# Side-chain swaps in a minibinder against very short patch repair endonuclease

The starting design was an 83-residue helical minibinder that lay with its second and third helices against very short patch repair endonuclease, a bacterial DNA repair enzyme.

Target sequence: MVDVLTSEQRRYNMSRIKGGNTKPELLIRRALHAEGFRYRLHQRDLAGRPDIVLPKYHTVIFVHGCFWHGHDCHLVKKVDTRAEFWQSKLSGNVARDRDAMGALQADGWKVAVVWECALRGTTKRPLRTVTRHLTKYITGGKAAVLDIAGTESPGG

Starting binder sequence: MPELDSATEMAEWLREKRRELQRLLAESLEAARRFLSEVSYRVLMIGDEFERDHPDQDEYDDFRETASYELFGIFDDLNDHTQ

In silico complex, binder last:
């Protein structure tokens, strides 16, 4: 008999008790669970501490906030910052993310990134579409990286 | 600079800033953009202070995720206004 609650189960239970808006990471976890996937949360010994880890498929998923991770999307491009410090801080975050992804890939991990702008707001995609891309990537994807962003993709 | 010592305090502060942005949008897009830039800068500065004062990485991650969630809503309000 193992622990009654995993870290994922405890976080899920607290979210259900509090109610309110569902955070992007929880949306993805619920969708994957409904598809029958088993995963670990926030495995600290992996580079970048991925939000979701699927060891059976050698796949990790990051659910990124667009602001803190410096996403080059329509929403972030509207920030009119007045300080070089702000730009330097975001560039550091982007570099750390790139380094973490490189380390994961060197160890053979497939890496998926789901951006906040894909999951909420005016640029969101249908959750079933995001889930389908993720499940296809998890079970059969060959690309080193899958990047899922909001509907305001380049060329649109 | 306000001292915000929890994810909850950051969320409450940003929700107030969101309401303030909505008022500015009714009067001046330029003022709303400058305000959002200032709010964004303050979030980064407060985040640096929070990280120094709270060595628990999980607590800092929760603070940042909460800030990103609320700030995203503010950016989305501006984007919706300019369509």

Helix 2 covered the target's aromatic residues Phe67, Trp68, Phe85 and Trp86. Helix 3 ran from salt bridges with target Arg44 and Arg49 to a patch around Leu75 and Arg120, and the binder's tail ended near target Lys78. All structures and outcomes here are computed predictions, unconfirmed by experiment.

## Step 1: F72W

Swapping in F72W on helix 3 lowered predicted affinity. Binder Phe72 had nestled among target Leu75, Glu116, Cys117 and Arg120, whereas the tryptophan variant could not be placed reliably. The larger ring may not have fitted that space.

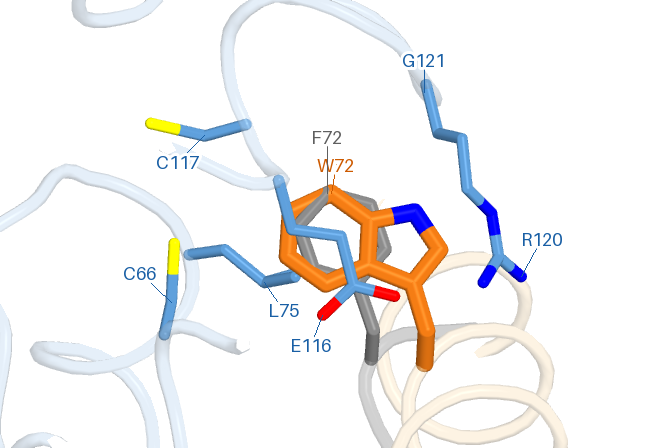
F72W near target Leu75, Glu116, Cys117 and Arg120, with the old side chain gray, the new one orange and target residues blue. Throughout, dashed lines are the polar contacts of just the one model drawn; the description keeps to bonds found in a majority of the models.

## Step 2: E38R

The charge reversal E38R on helix 2 was predicted to be neutral and was not kept. Neither side chain held a steady contact with the target, which probably explains why the charge mattered little.

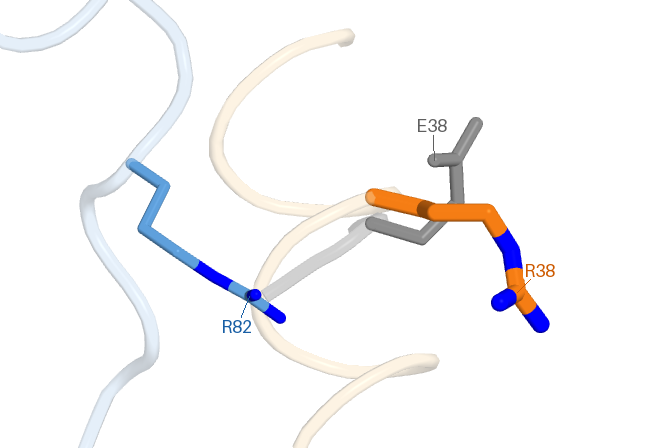
E38R, shown with target Arg82.

## Step 3: D58T/S68V

With D58T/S68V on helix 3, the design was predicted to bind far worse. Binder Asp58 had formed a salt bridge with target Arg44, while binder Ser68 just brushed target Gly65, Cys66, Trp68 and Glu116. No dependable binding mode remained. A branched valine might have crowded that close approach, but the pair did not separate the two effects.

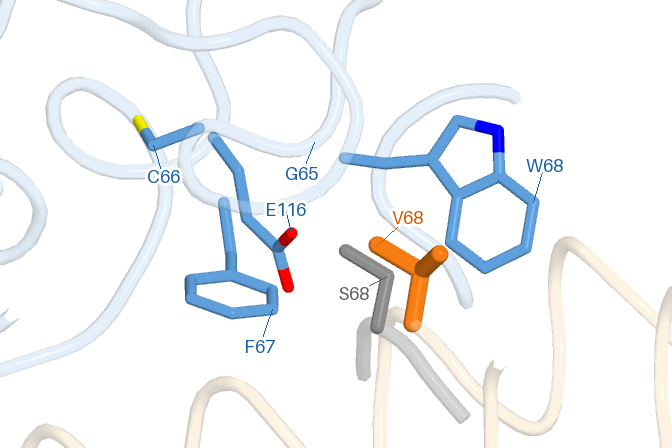
S68V beside target Gly65, Cys66, Trp68 and Glu116.

## Step 4: D58P

D58P left predicted affinity about unchanged and was set aside. Proline gave up the salt bridge to target Arg44 and made no lasting contact of its own. That bridge therefore looked dispensable, which points toward S68V as the problem in step 3 without proving it.

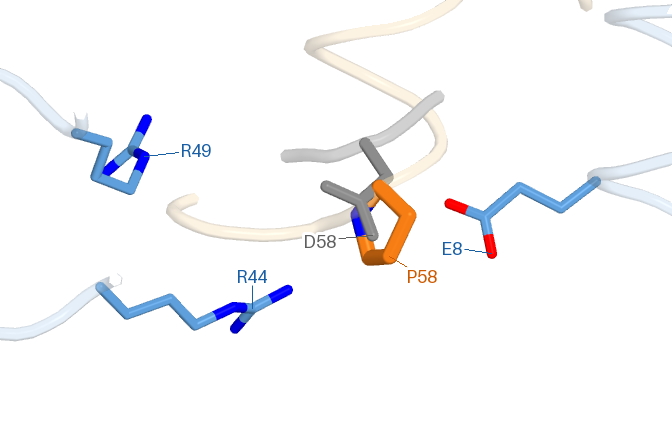
D58P with target Arg44 and Arg49.

## Step 5: F72Y

F72Y was expected to reduce affinity. Tyrosine still touched target Leu75, Glu116 and Arg120, and added a hydrogen bond to the Arg120 backbone, but lost contact with target Cys117. The new bond may not have repaid the cost of fitting a hydroxyl into a snug site.

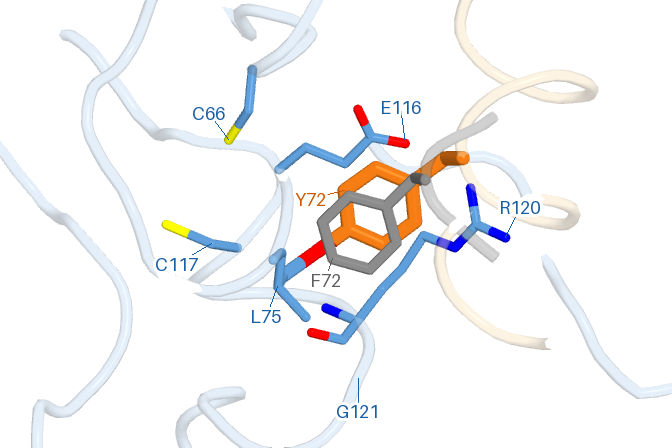
F72Y among target Leu75, Glu116, Cys117 and Arg120.

## Step 6: F72N

Predicted affinity was also lower with F72N. The small polar amide replaced a well-packed ring, and the binder's placement became uncertain. Taken together, the three swaps suggest that this site prefers both the size and the nonpolar character of phenylalanine.

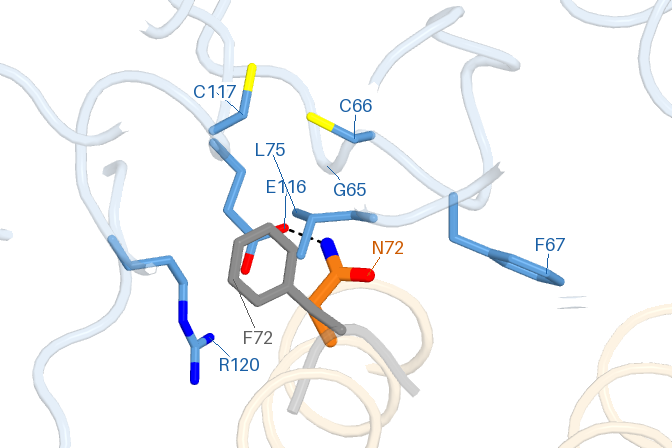
F72N with target Cys66, Leu75, Glu116, Cys117 and Arg120.

## Step 7: E65P

E65P was predicted to be strongly deleterious, so the starting sequence remained the working design. Binder Glu65 had sat near the like-charged target Glu25, yet its replacement gave no trustworthy complex. Proline lacks a backbone amide hydrogen and probably disrupted helix 3, outweighing any relief from repulsion.

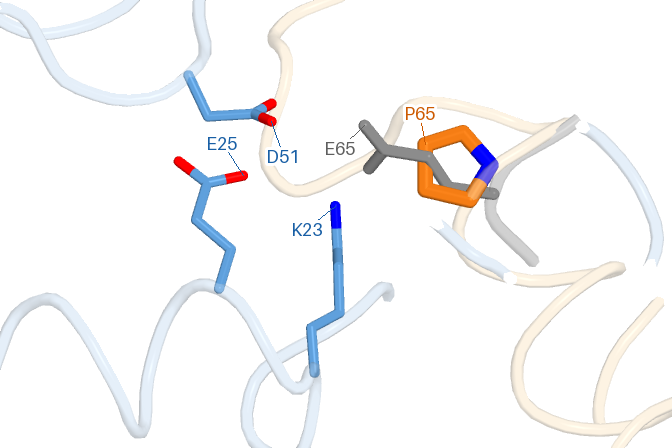
E65P near target Lys23, Glu25 and Asp51.

## Step 8: N79P/D80E

The tail swaps N79P/D80E raised predicted affinity, and this variant became the working design. Binder Asn79 had touched target Leu75 and Lys78 and hydrogen-bonded to Thr122, which binder Asp80 also contacted. Afterward the pose shifted: Pro79 rested on target Leu5, and Glu80 reached target His74, Lys78 and Pro154.

Helix 1 also joined in, with binder Arg15 and Arg18 meeting target Ile17. Proline's rigidity may have suited this loop, but neither swap was tested alone, so the gain belongs to the pair.

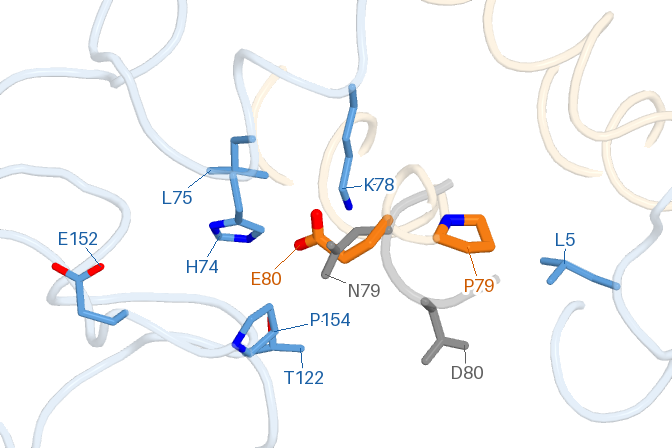
N79P/D80E with target Leu5, His74, Lys78, Thr122 and Pro154.

## Step 9: S40T/F75D

S40T/F75D was expected to reduce affinity sharply and was dropped. Binder Ser40 had lain against target Phe67 and Trp86, and binder Phe75 against target Phe67, Leu75 and Val79. The variant could not be positioned with confidence. Burying a carboxylate among those nonpolar groups is a plausible cause, though threonine's extra bulk may have contributed.

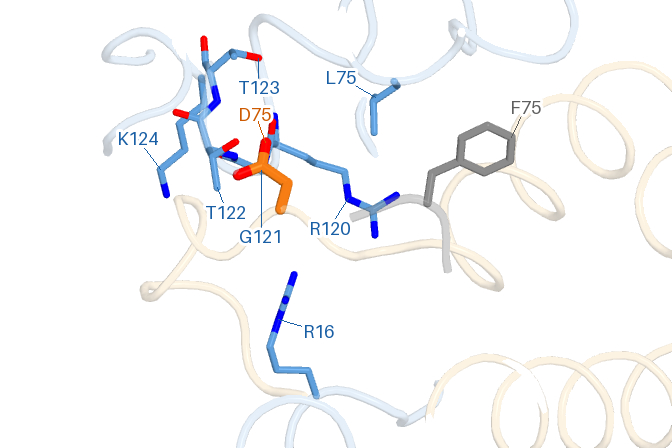
F75D laid onto the earlier design's pose, with target Leu75, Arg120, Gly121 and Thr122.

## Step 10: L71M

L71M on helix 3 was predicted to be beneficial and was carried forward. Methionine leaned on target Phe67, as leucine had. Nearby, binder Val43 moved its contact from target Trp68 to Phe67, and binder Ala67 picked up target Trp68. The flexible, unbranched chain may have let both helices settle better around these rings.

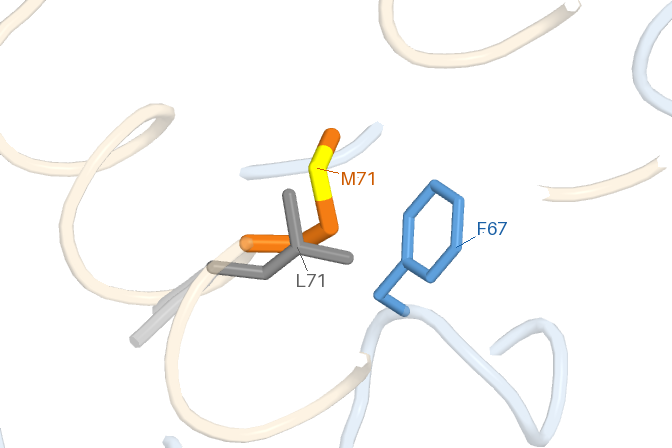
L71M beside target Phe67.

## Step 11: Y69T

The Y69T variant was predicted to bind worse, so tyrosine stayed. Its ring on helix 3 had spanned target Lys23, Pro24 and Arg120. Threonine kept the Lys23 contact and the backbone hydrogen bond to Arg120 but lost the remaining packing, presumably because it was too short.

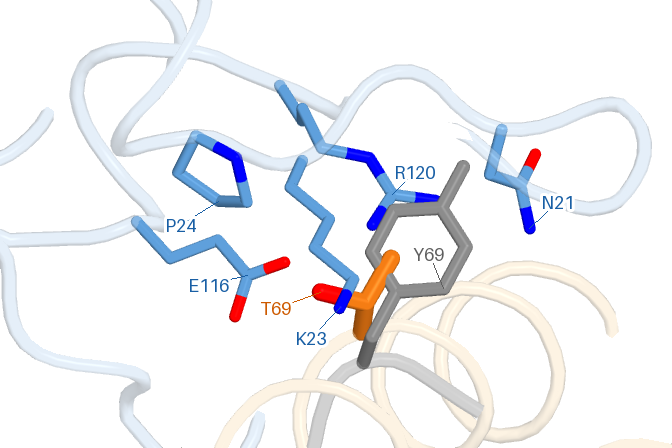
Y69T with target Lys23, Pro24 and Arg120.

## Step 12: L78F

Predicted affinity was higher with L78F in the tail, which entered the working design. The backbone hydrogen bond to target Lys78 persisted, while packing moved from that lysine to target Val79. Binder Glu80 also gained a hydrogen bond to target His74 and a salt bridge with target Lys78. The ring seemed to seat the tail better, although some helix 1 contacts were lost.

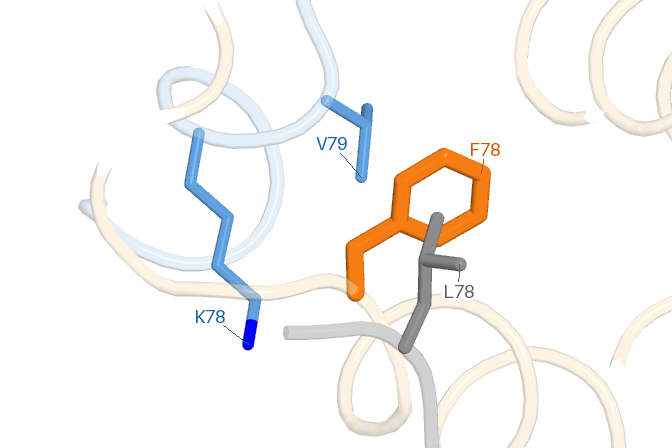
L78F beside target Lys78 and Val79.

## Step 13: D61Y

D61Y on helix 3 made no clear difference to predicted affinity and was not adopted. A salt bridge with target Arg49 gave way to tyrosine packing on the same arginine, apparently an even trade.

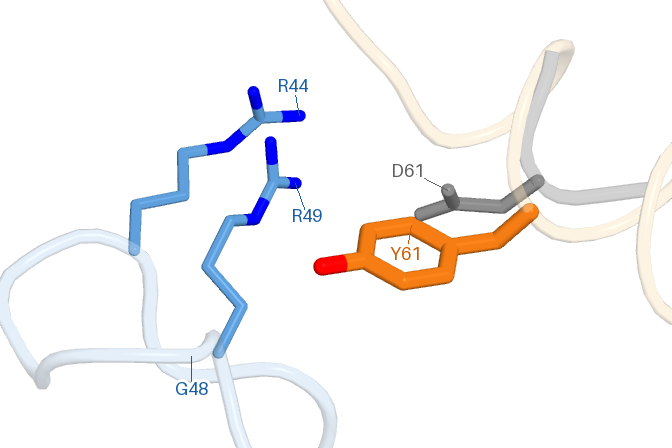
D61Y near target Arg44 and Arg49.

## Step 14: F78E

With F78E, predicted affinity was far lower, and the swap was discarded. Glutamate kept the backbone hydrogen bond to target Lys78 but lost the contact with target Val79. The pose shifted, and binder Asp76 lost its bonds to target Lys78. Despite the neighboring positive charge, this position appeared to need nonpolar bulk.

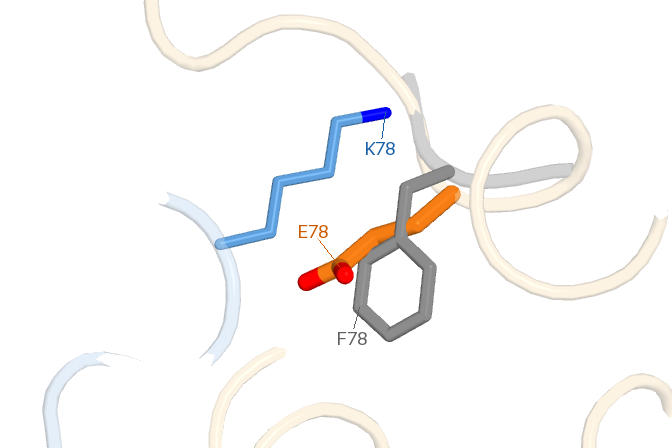
F78E with target Lys78, the old binder laid onto the new pose.

## Step 15: F78W

F78W was predicted to be neutral, leaving phenylalanine in place. Tryptophan preserved the backbone hydrogen bond and lay against both target Lys78 and Val79. Unlike binder position 72, this loop site seemed to have room for either ring.

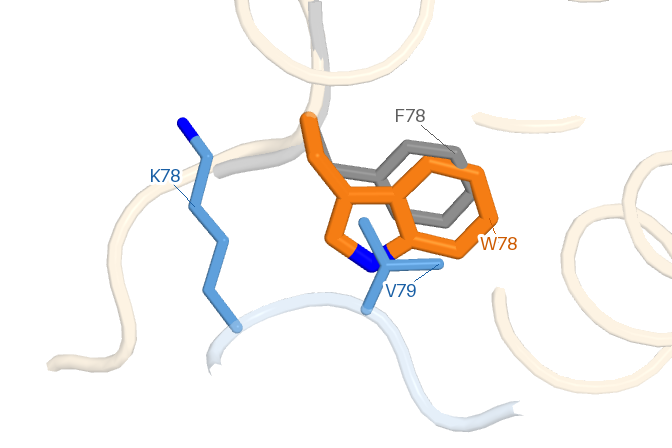
F78W with target Lys78 and Val79, the old binder laid onto the new pose.

## Step 16: S40A

S40A on helix 2 was expected to enhance affinity and was kept. Alanine touched target Phe67 and Trp86 just as serine had, and binder Arg15 gained contacts with target Ile17 and Lys18. Removing a hydroxyl probably suited the aromatic surroundings, though the unchanged local contacts do not establish that.

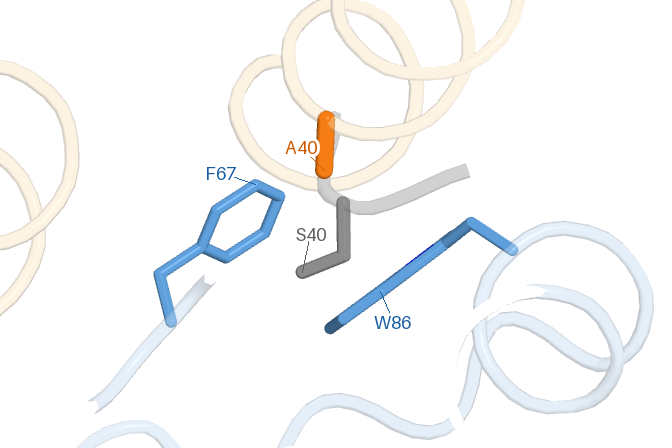
S40A beside target Phe67 and Trp86.

## The resulting design

The best design overall carried S40A/L71M/L78F/N79P/D80E. It was predicted to bind far better than the start, with a confidently modelled interface.

Final binder sequence: MPELDSATEMAEWLREKRRELQRLLAESLEAARRFLSEVAYRVLMIGDEFERDHPDQDEYDDFRETASYEMFGIFDDFPEHTQ

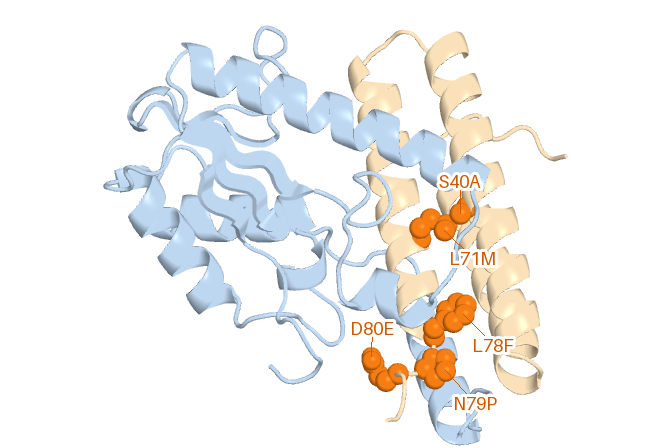
The whole final complex, with the target pale blue, the binder pale orange and side chains that differ from the start as orange spheres.

## What this target wants from a binder

The predictions favored nonpolar cover over target Phe67, Trp68 and Trp86, with a small alanine at binder position 40 and a flexible methionine at 71. Binder Leu44 and Phe75 shared that surface, although neither was varied alone. Phenylalanine was the best residue tried at binder position 72, and tyrosine outperformed threonine at 69.

In the binder's tail, the predictions favored phenylalanine or tryptophan at 78 against target Val79, followed by the Pro79 and Glu80 pair. The salt bridges from binder positions 58 and 61 were individually replaceable, and position 38 accepted either charge.

The swaps to avoid, by these predictions, were proline at binder position 65, glutamate at 78, and larger or more polar residues at 72. Valine at 68 and aspartate at 75 were also suspect, though each was tested only alongside another swap.